An antibody Fv against a DUF3253 domain-containing protein from Asticcacaulis

The surface covered by the antibody ran from the target's N-terminus along its first helix, a face rich in glutamates, and across to the end of a second helix. The effects described here are plausible but untested, since both structures and outcomes were computed rather than measured.

Target sequence: MANPVEELIVELLTELGDKETLSPNQVAKTINAENWRRQLPQVRAAIGQLVEAGRIEVVRKGKVVAFDGIRGIWRIRLAGAA

Starting design: VH: QVQLTESGPGLVAPSQSLSITCTVSGFSLSKYMMHWVRQPPGKGLEWLVVINDVGQKSYNSALKSRLSISKDNSKSQVFLKMNSLQTDDTAMYYCARGLPLSYWGQGTTLTVSS VL: DIELTQSPATLSVTPGDSVSLSCRASQSIYSFLHWYQQKSHESPRLLIKYAIESMSGIPSRFSGSGSGTDFTLSINSVETEDFGMYFCQQSFSSVSTFGGGTKLEIK

Predicted complex (target, then binder):
Amino acid sequence: MANPVEELIVELLTELGDKETLSPNQVAKTINAENWRRQLPQVRAAIGQLVEAGRIEVVRKGKVVAFDGIRGIWRIRLAGAA
Amino acid sequence: QVQLTESGPGLVAPSQSLSITCTVSGFSLSKYMMHWVRQPPGKGLEWLVVINDVGQKSYNSALKSRLSISKDNSKSQVFLKMNSLQTDDTAMYYCARGLPLSYWGQGTTLTVSS
Amino acid sequence: DIELTQSPATLSVTPGDSVSLSCRASQSIYSFLHWYQQKSHESPRLLIKYAIESMSGIPSRFSGSGSGTDFTLSINSVETEDFGMYFCQQSFSSVSTFGGGTKLEIK
Repeated sequence: MANPVEELIVELLTELGDKETLSPNQVAKTINAENWRRQLPQVRAAIGQLVEAGRIEVVRKGKVVAFDGIRGIWRIRLAGAA
Repeated sequence: QVQLTESGPGLVAPSQSLSITCTVSGFSLSKYMMHWVRQPPGKGLEWLVVINDVGQKSYNSALKSRLSISKDNSKSQVFLKMNSLQTDDTAMYYCARGLPLSYWGQGTTLTVSS
Repeated sequence: DIELTQSPATLSVTPGDSVSLSCRASQSIYSFLHWYQQKSHESPRLLIKYAIESMSGIPSRFSGSGSGTDFTLSINSVETEDFGMYFCQQSFSSVSTFGGGTKLEIK
């Protein structure tokens, strides 16, 4: 099984729909609303694992982009949406 | 409408195997986690097993050697098998969707008795 | 496995009372804690997910709080329809577990 943050990400995206995107910050806030910034490293790690497994993709301005080394504002969605 | 319906044998002798089917409608099994949970009469809930959207599985640690889960996405069915039944396996068996468990079937009763 | 200890085992109250139900985890589970209600002869119903998030259609008198190891389900002004069993569940581990339950009953 994927770790709990990976499964949370997949569940949130599934509830949103195939083409909808989700912010990493929203995932972090679900894990711990008060201290959500402290959750961002594990959220980023889980996103990396899900991208590597082909389960999600990273998007910026509607385009799939590489996750490795990415900076700035980006979102995630279920893989195969396009 | 999301629906989950369990079906099973009702009565089974000790040492036999249990096979229960959860038939679902209103959603695709290829997109959601499915769980089995049981409840002995008058007792609490015991989580048994999960299969996720991509077929990965996790099992109750105490029951792992006796449990298996599988699914057939095209038939909208999830299957639970439990070997080596004993009387304390008597319970209501539920299937449920999601994490957390937002949709539940009505359950099917298993009685393990001679 | 992660153990969830619910207390008290039974709460006897009069309708209109406010109550709190406790769930304690044997290790930190962050906010991966969910609350269910089960009335007599019914399947469980998810009330609260991720410690604090109320499900759609759940009366506002129900609320969840806590993170880490200590979690609380609060019911303000219990109504007769609220009597039944309440269970917590953790989803932090790939091996999920339920607490033993709290029975809410009429005094």

Numbering is sequential along each chain, and target residues are called target residues or named as the partners of heavy-chain or light-chain ones. At the start, heavy-chain CDR-H2 surrounded target M1 and reached E7 and R55, while CDR-H1 met E7, T14 and D18. The light chain covered target P4, L8, T30 and I31. Each mutant was built from, and compared with, the best design so far, called the incumbent.

Heavy-chain Y32G was predicted to be neutral. The CDR-H1 tyrosine had rested on target T14, whereas glycine only grazed E11 and T14. New contacts from heavy-chain M33 to target M1 and from heavy-chain L99 to target E7 may have offset the loss. The starting design remained the incumbent.

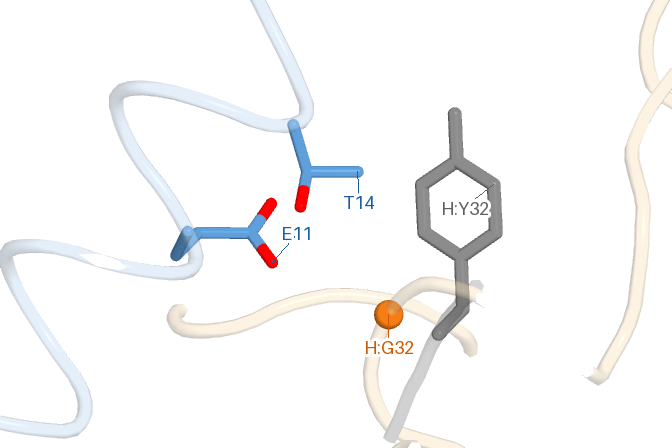
Heavy-chain Y32G is shown near target E11 and T14, with the old side chain in gray, the new one in orange and the target's residues in blue. Only one of the repeated predictions is pictured each time, with dashes for its possible hydrogen bonds; only those that persist from model to model count as bonds in the text.

Light-chain F32W was predicted to be strongly deleterious and was dropped. The CDR-L1 phenylalanine had lain against target P4, L8 and I31, a nonpolar patch spanning both helices. With tryptophan, the antibody could not be placed reliably on the target. The larger ring may not have fitted, although no dependable contacts were available to confirm this.

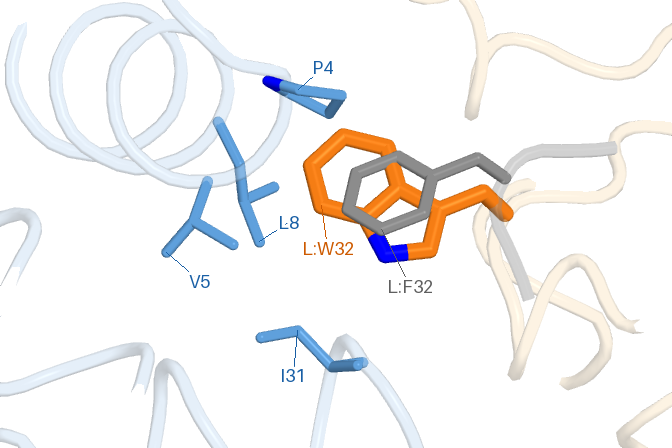
Light-chain F32W is shown with target P4, V5, L8 and I31.

Heavy-chain M33Y + light-chain Y50Q gave a much poorer predicted binder, also discarded. The methionine had contacted target E7, and the CDR-L2 tyrosine had covered target L8 and T30. One mutation added a rigid ring and the other removed one, but the mutant yielded no trustworthy arrangement of the complex, and their effects could not be separated.

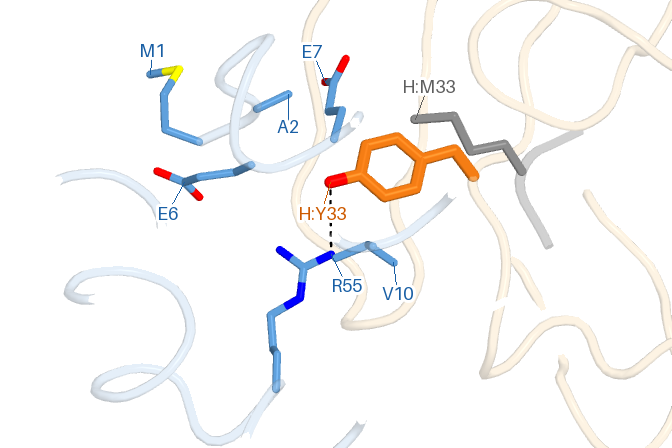
Heavy-chain M33Y is shown with target residues including M1, E7, V10 and R55.

With heavy-chain V54Q + light-chain S31G, predicted binding was reduced and the incumbent stood. Glutamine in CDR-H2 leaned on target R55 as valine had. The CDR-L1 serine had made two hydrogen bonds to the backbone of target I31, one through its own backbone, while glycine hardly reached that residue. Light-chain F32 gained contact with target V5. The lost bonds offered a likely explanation, though neither mutation was tested alone.

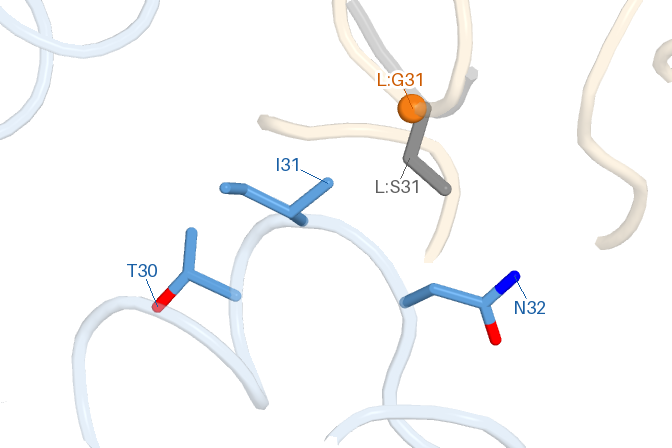
Light-chain S31G is shown with target T30, I31 and N32.

Heavy-chain L99F + L101M was predicted to be beneficial and became the incumbent. In CDR-H3, leucine 99 had only brushed target E11, but phenylalanine lay across P4, E7, L8 and E11. A broad ring can cover both nonpolar residues and the carbon stems of glutamates, which probably suited this helix face. Light-chain F32 also picked up target V5. Heavy-chain position 101 had no persistent target contact before or after, so the contacts pointed to F99, although this pair could not establish that.

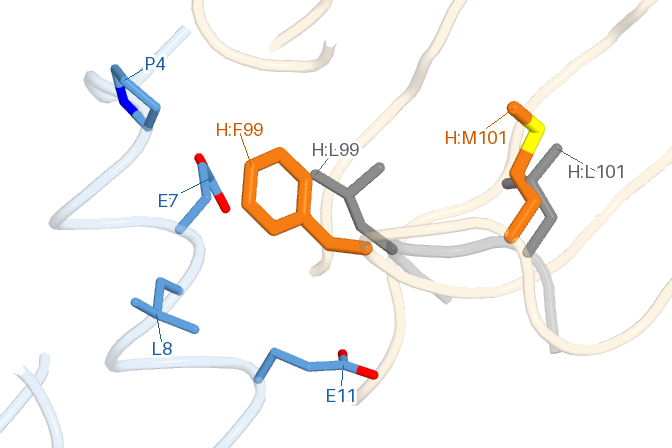
Heavy-chain L99F + L101M is shown with target P4, E7, L8 and E11.

Heavy-chain Y32E + light-chain S94Y was a poorer predicted binder and was not kept. Glutamate gave up the tyrosine's contact with target T14 and brought a negative charge close to E11. In CDR-L3, tyrosine touched target M1 just as serine had. Repulsion was a plausible cause, but the light-chain mutation may have contributed.

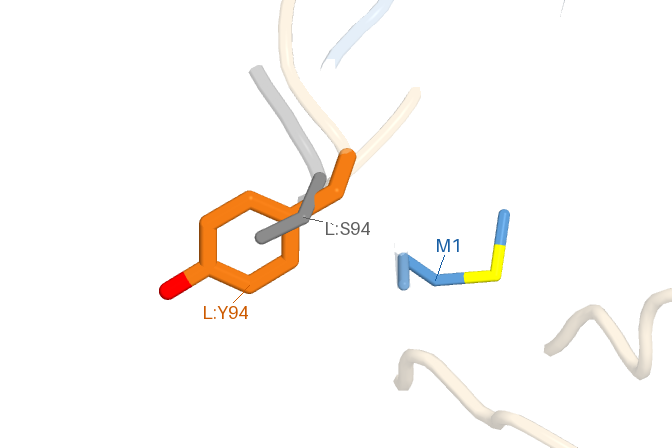
Light-chain S94Y is shown with target M1.

Heavy-chain M33Q was predicted to be deleterious, leaving the incumbent in place. Methionine had been nestled against target M1 and E7, and glutamine replaced those contacts with a hydrogen bond to E7. Meanwhile, heavy-chain F99 lost target P4 and E7, and heavy-chain Q56 lost a hydrogen bond to the backbone of target A2. The new polar bond apparently did not repay the loss of a flexible, nonpolar side chain and the disturbance around it.

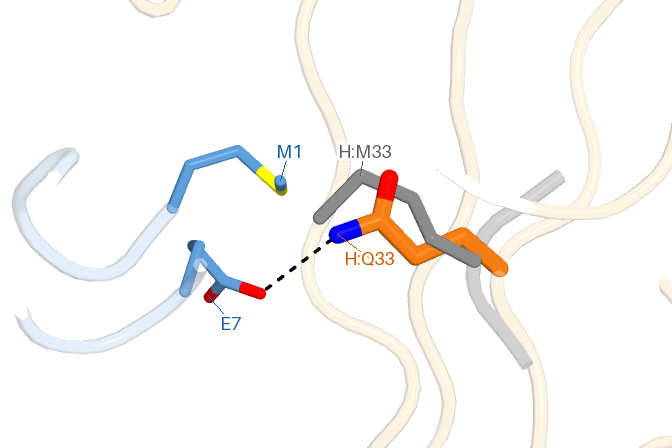
Heavy-chain M33Q is shown with target M1 and E7.

Predicted binding was improved by heavy-chain M34I, which was carried forward. Neither side chain at this CDR-H1 position held any lasting contact with the target, but nearby heavy-chain Y32 gained a hydrogen bond to target E15. Position 34 usually faces the core of an antibody domain, so isoleucine may have acted indirectly by adjusting how the loop sat.

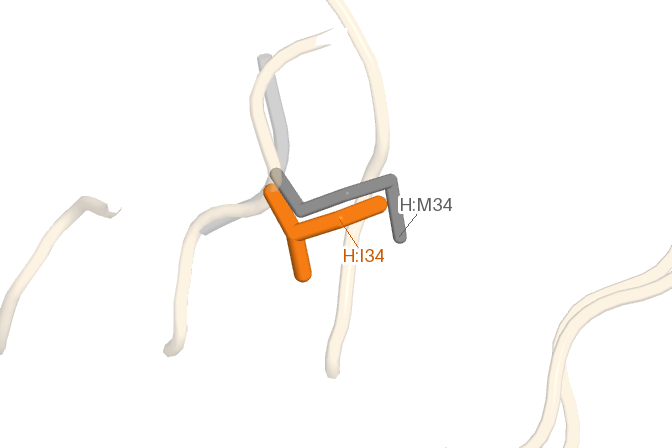
Heavy-chain M34I is shown, with no target residue close enough to be drawn.

Heavy-chain R97Y sharply reduced predicted binding and was rejected. In the incumbent, this arginine at the base of CDR-H3 formed a salt bridge with target E15. Tyrosine made no stable target contact, and heavy-chain Y32 lost its hydrogen bond to E15 too. Light-chain K49 regained the salt bridge to E15 that it had made in the starting design, but this seemed a poor substitute for the two heavy-chain interactions.

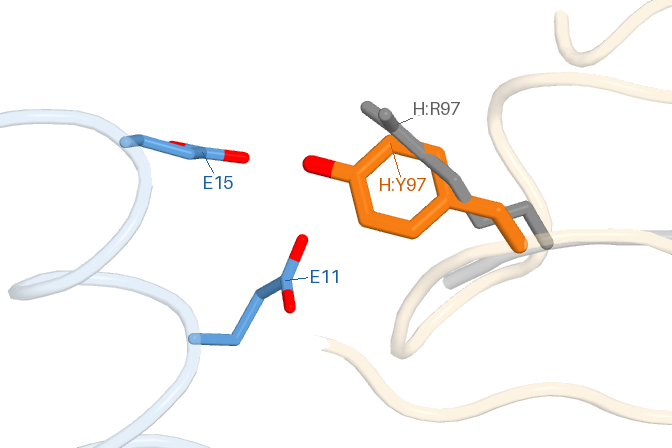
Heavy-chain R97Y is shown with target E11 and E15.

Heavy-chain K57D + light-chain S31Y was a far poorer predicted binder, and the incumbent was retained. Position 57 in CDR-H2 merely skimmed target M1 with either charge. The new light-chain tyrosine touched target I31 and N32 and hydrogen-bonded to N32, but serine's bonds to the I31 backbone were gone. Light-chain Y30 also lost target I31 and Q39, and light-chain F32 lost target L8. The bulky ring may have displaced CDR-L1, though a cost from the charge reversal could not be excluded.

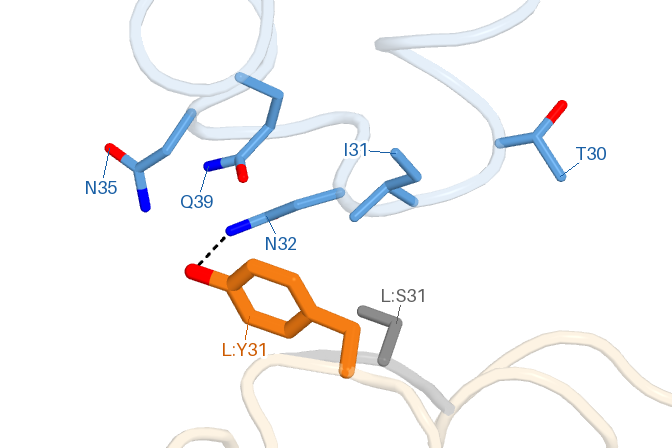
Light-chain S31Y is shown with target T30, I31, N32, N35 and Q39.

Heavy-chain S58K was predicted to be highly deleterious and was set aside. The small CDR-H2 serine had been one of several residues enclosing target M1, and with lysine no credible binding geometry emerged. A long, charged side chain may have crowded the methionine or been repelled by the target's amino terminus, but neither idea could be checked.

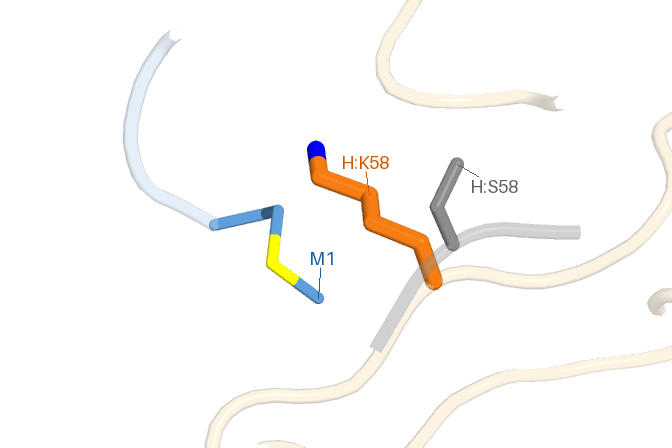
Heavy-chain S58K is shown with target M1.

Light-chain S91N gave a better predicted binder and took over as the incumbent. Both serine and asparagine at this CDR-L3 position made only glancing contact with target P4, and no other interactions changed. The contacts did not explain the gain.

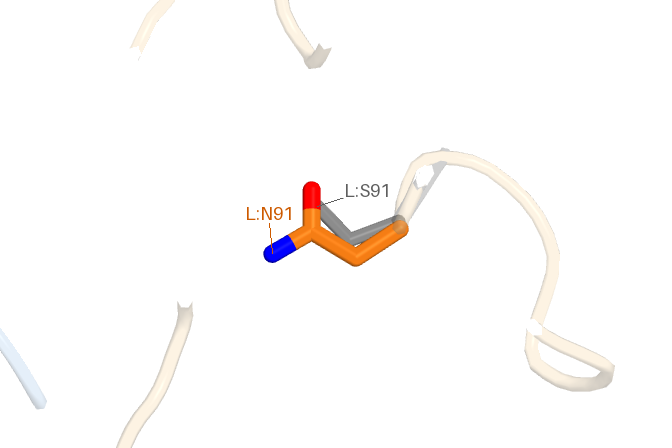
Light-chain S91N is shown, with no target residue close enough to be drawn.

Heavy-chain F99L greatly reduced predicted binding, so phenylalanine stayed. Of the four target residues beneath the ring, P4, E7, L8 and E11, leucine kept only E7. The hydrogen bonds from heavy-chain Y32 to target E15 and from heavy-chain Q56 to target A2 also disappeared. Because heavy-chain M101 was still present, this reversion isolated position 99 and supported the inference that its ring steadied the wider interface.

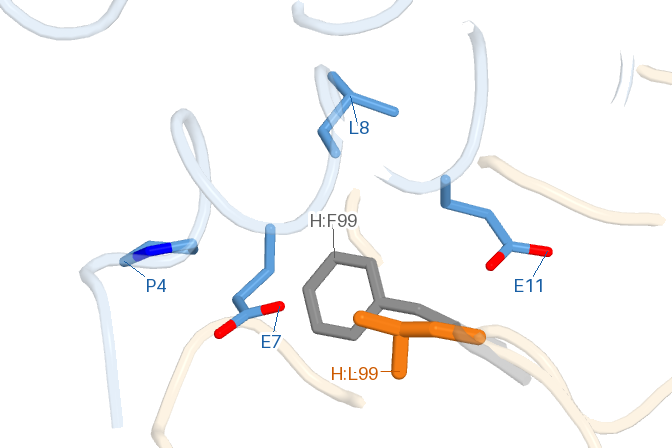
Heavy-chain F99L is shown with target P4, E7, L8 and E11.

Heavy-chain Y32V + light-chain F92T was predicted to be severely deleterious and was not adopted. Valine lost the tyrosine's hold on target T14 and E15, while threonine in CDR-L3 scarcely met target P4, which phenylalanine had covered. The heavy-chain R97 salt bridge and Q56 hydrogen bond vanished, and light-chain K49 paired with target E15 instead. Removing two rings probably loosened both sides of the interface. Since glycine had been tolerated at heavy-chain position 32 in the starting design, the loss could not simply be assigned to that tyrosine.

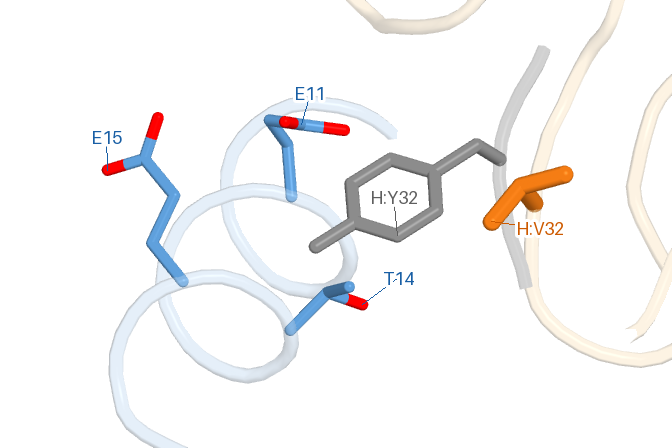
Heavy-chain Y32V is shown with target E11, T14 and E15.

Heavy-chain Y32D was a poorer predicted binder, and the incumbent held. Aspartate forfeited the contacts with target T14 and E15 and sat close to the similarly charged E11. Light-chain K49 again replaced heavy-chain R97 as the partner of target E15. This single mutation echoed the earlier glutamate and suggested that an acid was unwelcome here, where an uncharged glycine had once been accommodated.

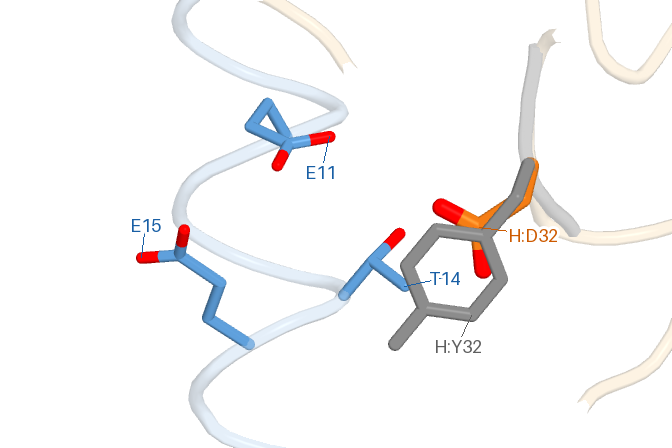
Heavy-chain Y32D is shown with target E11, T14 and E15.

With heavy-chain F99Y, predicted binding was essentially unchanged, and phenylalanine was retained. Tyrosine still covered target E7, L8 and E11, though no longer P4. Set beside leucine, it suggested that an aromatic ring mattered, while the hydroxyl offered no net advantage.

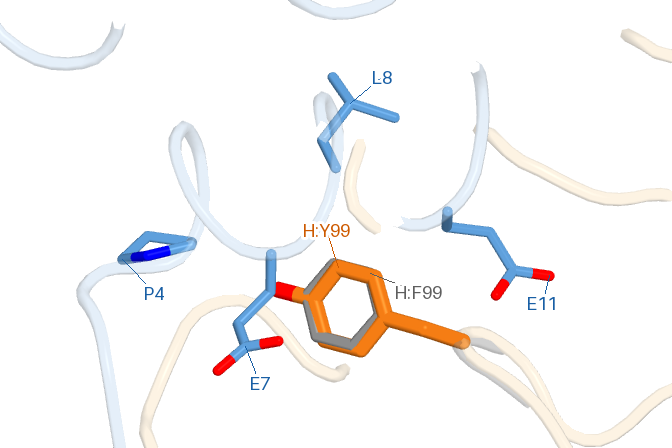
Heavy-chain F99Y is shown with target P4, E7, L8 and E11.

The best design overall carried heavy-chain M34I + L99F + L101M and light-chain S91N. It was a much better predicted binder than the starting design, and its interface was modelled with confidence.

Final design: VH: QVQLTESGPGLVAPSQSLSITCTVSGFSLSKYMIHWVRQPPGKGLEWLVVINDVGQKSYNSALKSRLSISKDNSKSQVFLKMNSLQTDDTAMYYCARGFPMSYWGQGTTLTVSS VL: DIELTQSPATLSVTPGDSVSLSCRASQSIYSFLHWYQQKSHESPRLLIKYAIESMSGIPSRFSGSGSGTDFTLSINSVETEDFGMYFCQQNFSSVSTFGGGTKLEIK

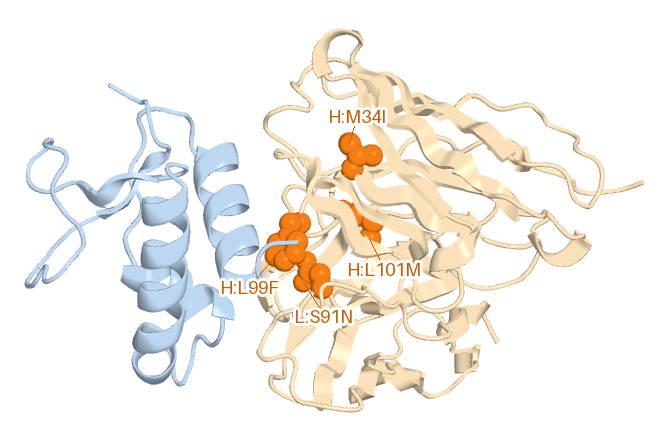
The whole final complex is shown with the target in pale blue, the binder in pale orange and the side chains that differ from the start as orange spheres.

The predictions favored an aromatic ring at heavy-chain position 99 over target E7, L8 and E11, with phenylalanine at light-chain position 32 covering target P4, L8 and I31. Target E15 was best served by arginine at heavy-chain position 97, joined by a hydrogen bond from heavy-chain Y32. Methionine suited heavy-chain position 33 beside target E7, and a small serine suited heavy-chain position 58 beside target M1. Paired mutants gave less certain support for keeping light-chain S31 on the target I31 backbone, and the rings of light-chain Y50 and F92 on target L8 and P4. Heavy-chain I34 and light-chain N91 were favored despite little or no direct contact. The predictions argued against acids near target E11, larger side chains at light-chain position 32 or heavy-chain position 58, and trading established nonpolar contact for a lone hydrogen bond.